# An antibody Fv against the quinol monooxygenase YgiN

The target is YgiN, a quinol monooxygenase from Flavobacteriaceae.

Target sequence: MKKSYLTLVVHILVKEEFREEIKAALLKLIGPTRGEEGNIAYDLHQDNENPNLFLFHEKWVNQDYLTKHSQSKHIAAYRVVSKDKLENVTAFKMTELTA

Starting Fv: VH: EVQLVQSGAEVKKPGESLKISCKGSGYSFTDYAIGWVRQMPGKGLEWMGDIFPDESLKYYSEKFKVQVTISADKSISTAYLQWSSLKASDTAMYYCARGEVLLGGAIDYWGQGTLVTVSS VL: DIVMTQTPLSLSVTPGQPASISCRSSQSLNSPSSDSFRHWYLQKPGQSPQLLIYEDKNRAEGVPDRFSGSGSGTDFTLKISRVEAEDVGVYYCMQYGPNRDTFGQGTKVEIK

Backbone model:
Amino acid sequence: MKKSYLTLVVHILVKEEFREEIKAALLKLIGPTRGEEGNIAYDLHQDNENPNLFLFHEKWVNQDYLTKHSQSKHIAAYRVVSKDKLENVTAFKMTELTA
Amino acid sequence: EVQLVQSGAEVKKPGESLKISCKGSGYSFTDYAIGWVRQMPGKGLEWMGDIFPDESLKYYSEKFKVQVTISADKSISTAYLQWSSLKASDTAMYYCARGEVLLGGAIDYWGQGTLVTVSS
Amino acid sequence: DIVMTQTPLSLSVTPGQPASISCRSSQSLNSPSSDSFRHWYLQKPGQSPQLLIYEDKNRAEGVPDRFSGSGSGTDFTLKISRVEAEDVGVYYCMQYGPNRDTFGQGTKVEIK
Repeated sequence: MKKSYLTLVVHILVKEEFREEIKAALLKLIGPTRGEEGNIAYDLHQDNENPNLFLFHEKWVNQDYLTKHSQSKHIAAYRVVSKDKLENVTAFKMTELTA
Repeated sequence: EVQLVQSGAEVKKPGESLKISCKGSGYSFTDYAIGWVRQMPGKGLEWMGDIFPDESLKYYSEKFKVQVTISADKSISTAYLQWSSLKASDTAMYYCARGEVLLGGAIDYWGQGTLVTVSS
Repeated sequence: DIVMTQTPLSLSVTPGQPASISCRSSQSLNSPSSDSFRHWYLQKPGQSPQLLIYEDKNRAEGVPDRFSGSGSGTDFTLKISRVEAEDVGVYYCMQYGPNRDTFGQGTKVEIK
């Protein structure tokens, strides 16, 4: 079975010296993003083994809403704060499967 | 020391153009958004819009998006607010404001204000 | 657009007495968060505004501890435990939103 909404999984590996600053900035994305039209879920996780690794698990009504999110003011602010402080960012667009 | 220093007061007539400025110093200009806030005489604060100078990304209040242009010149750490044709109703104090992401987008520094008077 | 509604719009306080200002957003926030994006500013007579409280409850640098804030859902409150003469001015709530910021109408605080 397939869900009709778009799932996005984003892995964010932060440079160790900036981890606490970036963690605080990532947490501040949650409220504004959950207030956006078309957001179904926006959940931040920190890896239990590598504290520099964070993951967003996101659900959006469709690609158009995800595109508007990428252009939002809070994302623009985050990109400015995070410039040159990340090791790697990898994003996966997925379809949720159910039994 | 973080400072936002705005251009001086302006006295203009309806129909004239105007560009006022806000120079940031004491911090990395491209690391923050600069917003503009209007205060009409005897009235409250109104957010007009922001600019993120590094990428020239702009966000406008619906009320102001066709009335003003926000811009920045990052080489001189300066943000601008601009009218192509002033109206008497544009008479107000205009503040520039620095938004801090780590404080939830709070405005942590304000300019001293630029008084714009538009009268026949 | 989100509308931020402050109550009261005017407040006349005897020095040393408490004051309370409430703010309500017209649009429900999807999720209450410990990182709320609601702030309070004070504009003293003849001055630019200044940050008092950020994210519901955190005092900005140099702000006395007689100022406190709280928030839940669409409502948030600024309290002054004992008003002093230097506290006169107009208090504004503000919400930082996805694509826009919104101020409340302001609450004028005077000493009687």

The site is largely helical and draws on two stretches of the target, Glu21 to Glu36 and Gln71 to Lys85. Antibody residues carry H: for the heavy chain or L: for the light chain, and target residues have no prefix. Numbering runs sequentially along each chain and follows no antibody scheme.

All structures and binding outcomes here are computational predictions from a model, not measured results. Each candidate is built on and compared with the best design so far, called the reference. The first reference is the starting Fv, which the model cannot place on the target with confidence.

## Heavy-chain loops CDR-H1 and CDR-H3

H:Y32W, in CDR-H1, makes the Fv less likely to bind, by the model. The mutation trades a phenol ring for a bulkier indole. Neither version has a reliable pose, so there are no contacts to explain the decline.

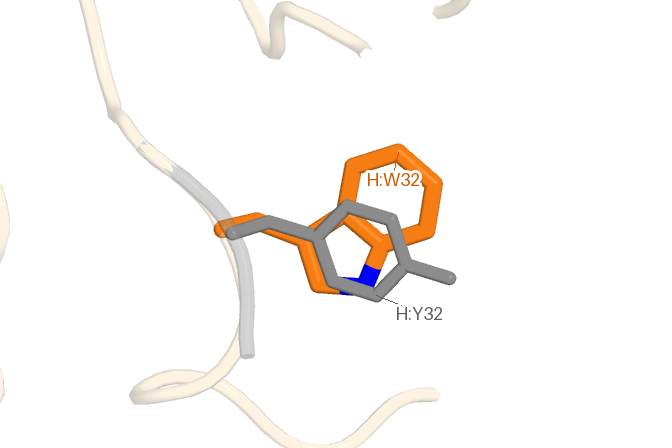
H:Y32W has no target residue near enough to draw; close-ups show the old side chain in gray, the new one in orange and target residues in blue. The close-ups each come from a single predicted structure, whose polar contacts are dashed; the text follows the consensus of the predictions, so the two can differ.

With H:L103I, in CDR-H3, predicted affinity stays about the same. Isoleucine preserves the size and hydrophobicity of leucine and only grazes Lys28. The starting Fv remains the reference.

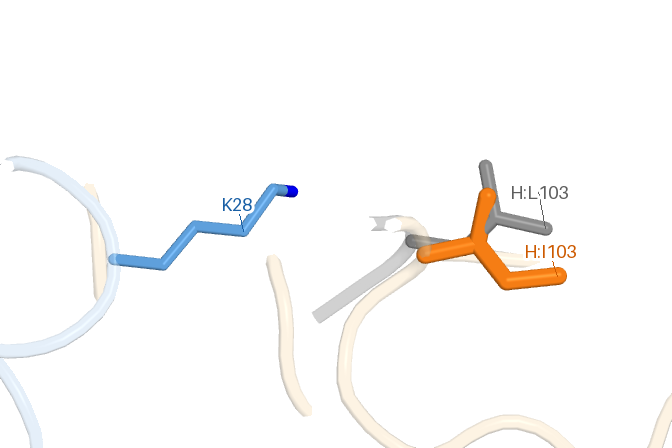
H:L103I is shown with target Lys28.

H:D31W decreases predicted affinity. A small acidic side chain in CDR-H1 becomes a large aromatic one, but the pose stays uncertain, leaving open whether lost charge or added bulk is responsible.

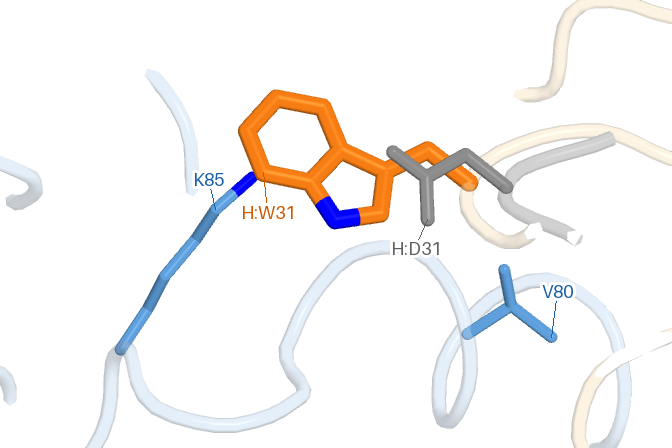
H:D31W is shown with target Val80 and Lys85.

H:G105F improves the modelled interface greatly. Where CDR-H3 had no side chain, a phenyl ring now rests against His74 and Ala77, and the Fv has a defined pose. The ring probably supplies an anchor by covering the histidine ring and the small alanine methyl. This candidate becomes the reference.

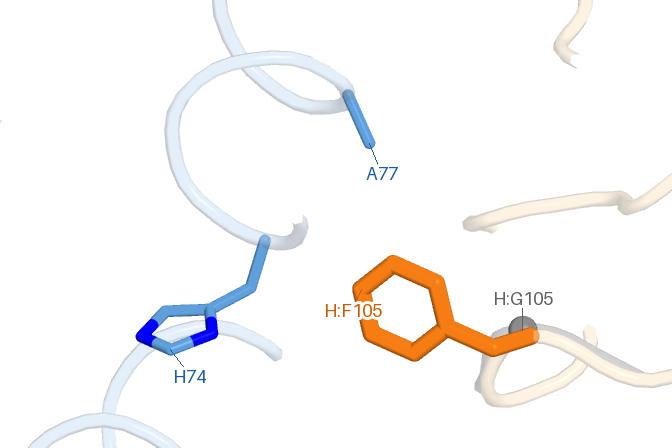
H:G105F appears beside target His74 and Ala77.

Next door, H:G104E makes binding far less likely, by the model. The glycine just brushes Lys28, which might seem to invite an acidic partner, yet with glutamate the pose becomes unreliable. The loop may need glycine's small size or backbone freedom here, and H:Gly104 stays.

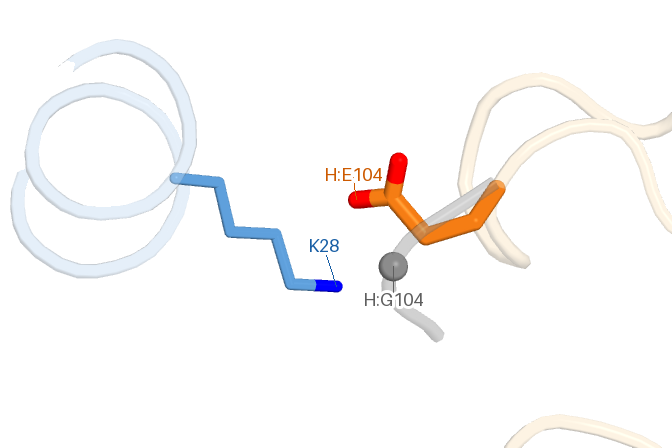
H:G104E is shown with target Lys28.

## CDR-H2 and the light-chain loops

With H:F52L + L:Y96F, predicted affinity increases. In CDR-H2, H:Phe52 lay against Lys73, Ala76 and Ala77, whereas leucine sits on Ala76 and Val80, a plausible match of aliphatic surfaces. In CDR-L3, L:Phe96 retains the tyrosine's packing against Lys73 and His74 but gives up its contact with Pro32 and its hydrogen bonds to His74.

Elsewhere, H:Leu57 gains contact with Gln71, H:Val101 with Ala25 and H:Phe105 with Lys28. The salt bridge from H:Asp54 to Lys83 disappears, as do the contacts of L:Asn99 with Ser72 and the Lys73 backbone. Better packing may outweigh the lost polar bonds, though neither mutation can be credited alone. Both enter the reference.

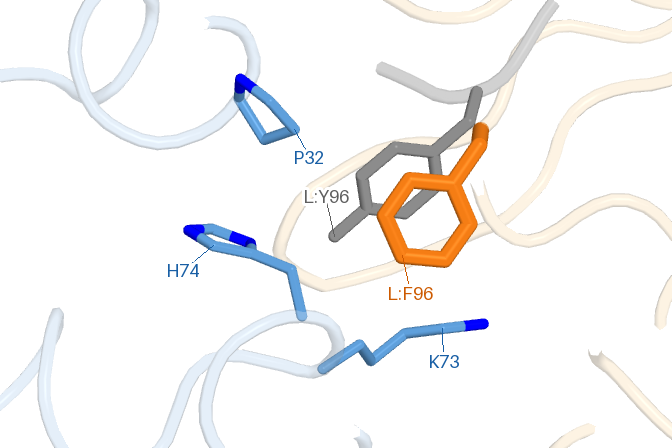
L:Y96F is shown with target Pro32, Lys73 and His74.

With L:E55Y, in CDR-L2, the modelled interface deteriorates sharply. Glutamate forms a salt bridge with Lys28, and with tyrosine the model no longer settles on a pose. A bulky neutral ring is probably a poor substitute for that charge pair.

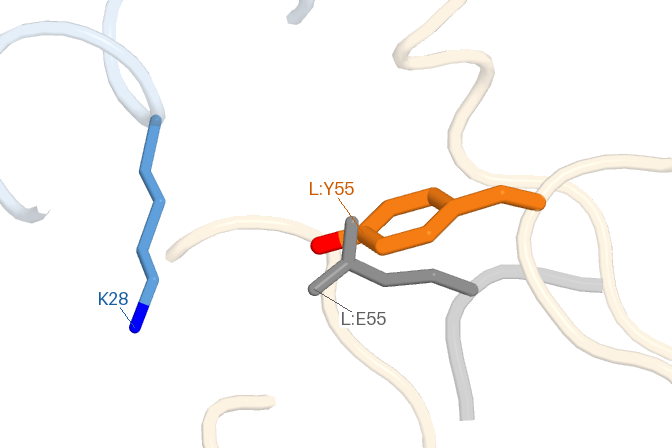
L:E55Y appears with target Lys28.

L:F96A brings a large decrease in predicted affinity. The ring's packing against Lys73 and His74 gives way to an alanine with no lasting target contact, and H:Phe105 also loses Lys28. This suggests that the ring both covers the target and helps position its neighbours.

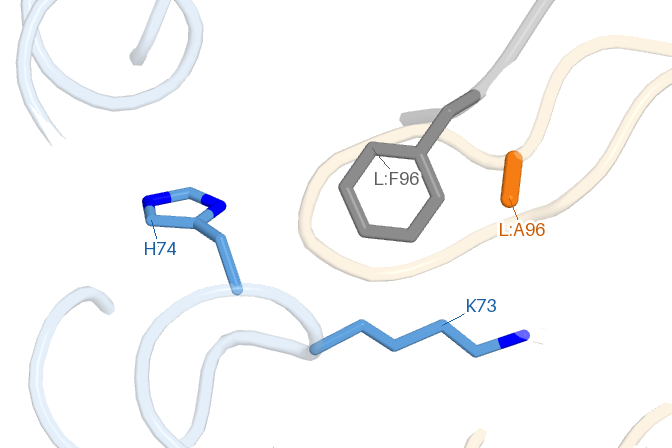
L:F96A is shown with target Lys73 and His74.

The candidate L:E55D + L:F96V is much less likely to bind, by the model. Aspartate keeps the charge but is one carbon shorter and no longer holds Lys28, while valine only skims Lys73. H:Phe105 picks up Lys73, but H:Leu52 loses Val80, H:Val101 loses Ala25 and H:Leu102 loses Ala24. Both new side chains appear too short, although their effects cannot be separated.

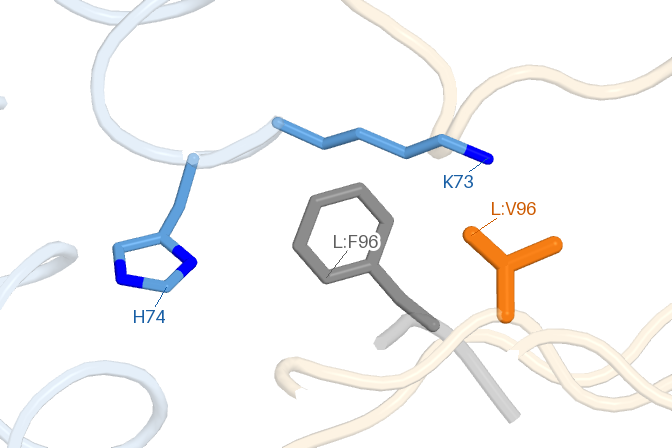
L:F96V is shown with target Lys73 and His74.

With L:F96L + L:G97P, predicted affinity decreases steeply. The ring on Lys73 and His74 is removed, along with a glycine that lightly touches Lys73, and no dependable pose remains. Leucine may lack the necessary flat surface, proline may distort CDR-L3, or both.

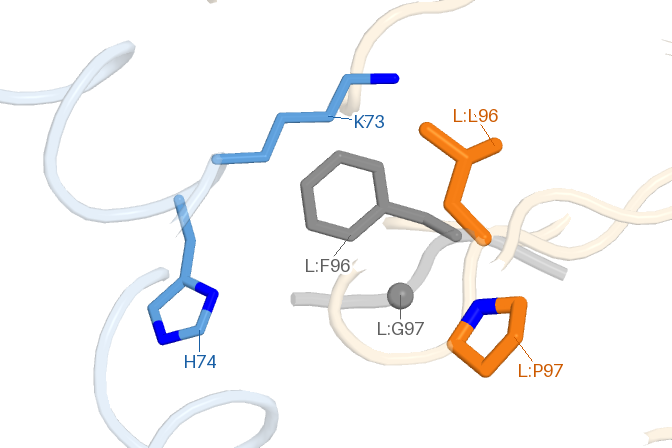
L:F96L + L:G97P appears with target Lys73 and His74.

L:D35G, in CDR-L1, leaves predicted affinity essentially unchanged. Aspartate makes only glancing contact with Gly31 and Pro32. Glycine forms a backbone-to-backbone hydrogen bond with Gly31, and L:Glu55 adds packing against Lys28. The acidic side chain seems dispensable, but the new contacts bring no clear gain and the mutation is not kept.

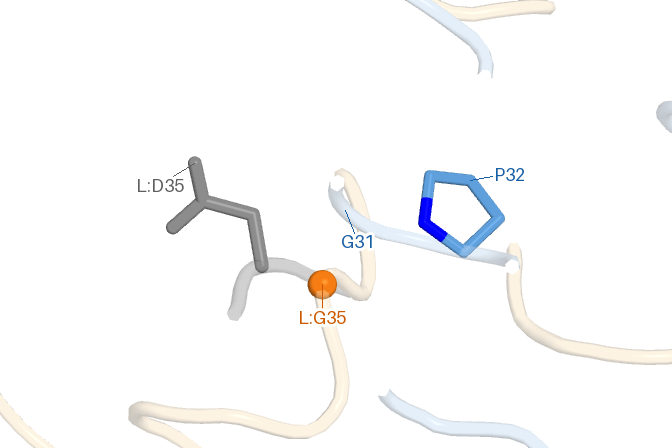
L:D35G is shown with target Gly31 and Pro32.

Under L:F37W + L:F96L, the modelled interface deteriorates severely. In the reference, L:Phe37 of CDR-L1 covers Lys28 and Pro32 while L:Phe96 covers Lys73 and His74; the candidate cannot be placed with confidence. Both candidates containing L:F96L lose their pose, which casts suspicion on leucine. It is never tested alone, however, and the larger tryptophan could also interfere.

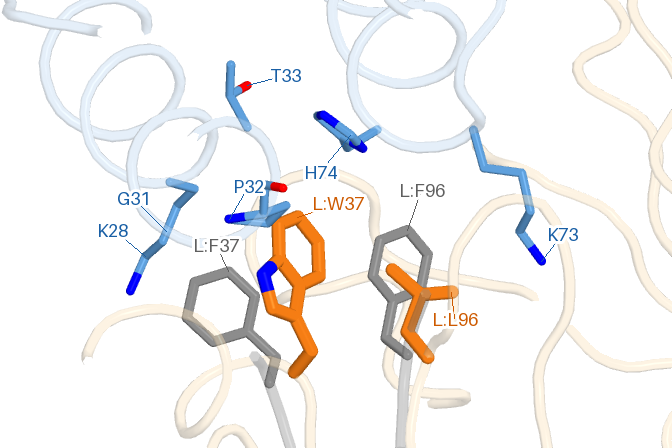
L:F37W + L:F96L is laid onto the reference pose, with target Lys28, Gly31, Pro32, Thr33, Lys73 and His74.

L:D35F makes the Fv more likely to bind, by the model. Phenylalanine lies against Gly31 and Pro32, which aspartate hardly reached. The exposed backbone of a glycine and the nonpolar ring of a proline often suit an aromatic side chain, a likely reason for the gain. This mutation joins the reference.

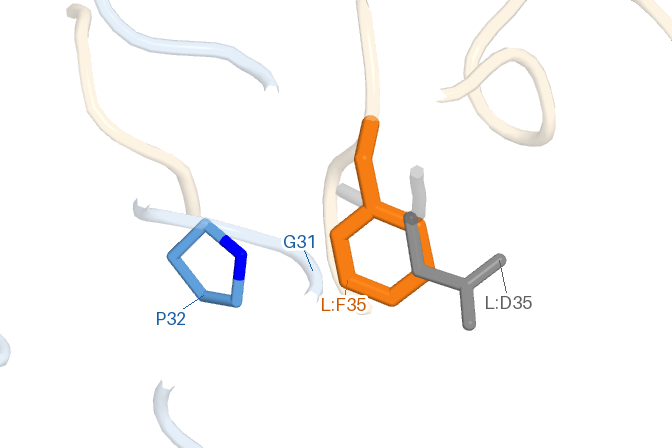
L:D35F appears beside target Gly31 and Pro32.

## Heavy-chain contacts near Gln71 and Ala24

H:L57H decreases predicted affinity by a large margin. In CDR-H2, histidine keeps leucine's contact with Gln71 and adds Ala76. However, H:Asp31 loses both its packing against Val81 and its salt bridge to Lys83, and H:Tyr59 loses its hydrogen bond to the Ser72 backbone. The polar ring may shift the heavy chain enough to cost more than it gains locally.

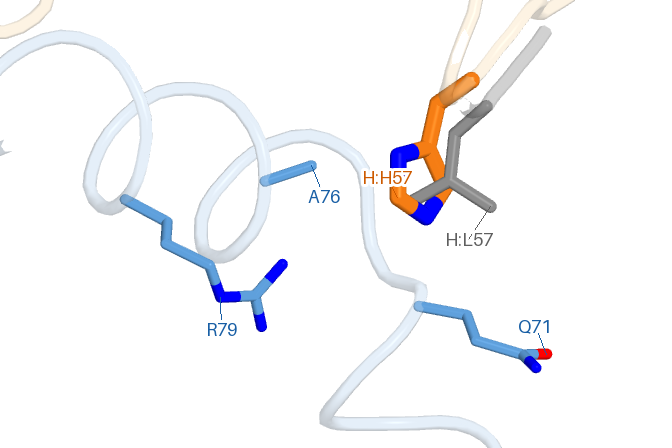
H:L57H is shown with target Gln71, Ala76 and Arg79.

With H:L102H, in CDR-H3, the modelled interface deteriorates. Histidine meets Ala24 and Ala25, as leucine does, and also reaches Glu21. No lost contact explains the result, though the alanine methyls may prefer a nonpolar partner. Leucine stays.

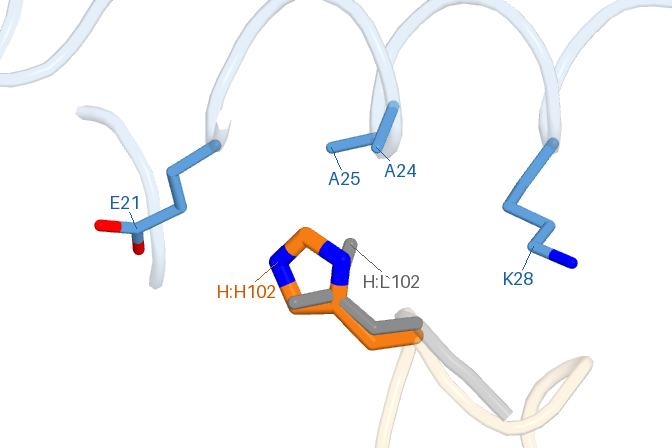
H:L102H is shown with target Glu21, Ala24, Ala25 and Lys28.

## The whole interface

The best design overall carries H:F52L + H:G105F + L:D35F + L:Y96F. By the model, it is far more likely to bind than the starting Fv, and its interface is confidently predicted.

Final Fv: VH: EVQLVQSGAEVKKPGESLKISCKGSGYSFTDYAIGWVRQMPGKGLEWMGDILPDESLKYYSEKFKVQVTISADKSISTAYLQWSSLKASDTAMYYCARGEVLLGFAIDYWGQGTLVTVSS VL: DIVMTQTPLSLSVTPGQPASISCRSSQSLNSPSSFSFRHWYLQKPGQSPQLLIYEDKNRAEGVPDRFSGSGSGTDFTLKISRVEAEDVGVYYCMQFGPNRDTFGQGTKVEIK

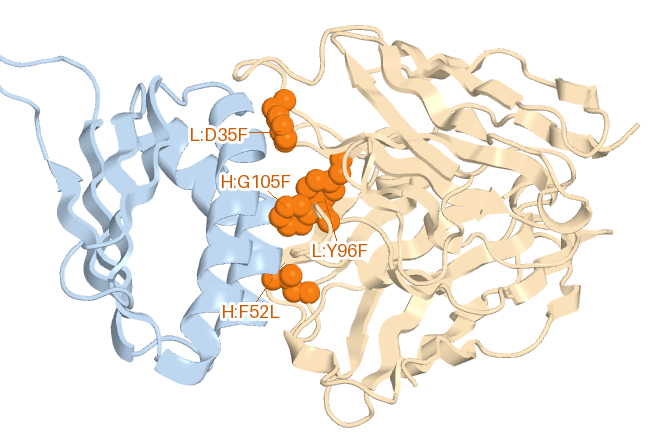
The final complex shows the target in pale blue and the Fv in pale orange, with side chains that differ from the start as orange spheres.

The predictions favor aromatic rings on two patches of this target. Around His74, H:Phe105 also covers Ala77 and L:Phe96 also covers Lys73. Around Pro32, L:Phe35 extends to Gly31 and L:Phe37 to Lys28. Single mutations support the rings at H:105, L:96 and L:35, while the case for L:Phe37 rests mainly on its contacts.

The modelled interface also pairs lysines with acidic side chains: Lys28 with L:Glu55, Lys73 with H:Asp50 and L:Asp101, and Lys83 with H:Asp31. The acidic partners of Lys73 are untested by mutation. Aliphatic residues cover the small nonpolar side chains of the helices, with H:Leu52 on Ala76 and Val80, H:Val101 on Ala25 and Ala77, and H:Leu102 on Ala24 and Ala25.

The predictions favor keeping glycine at H:104 and glutamate at L:55. They argue against tryptophan at H:31 or H:32, histidine in place of H:Leu57 or H:Leu102, and smaller, nonaromatic side chains at L:96.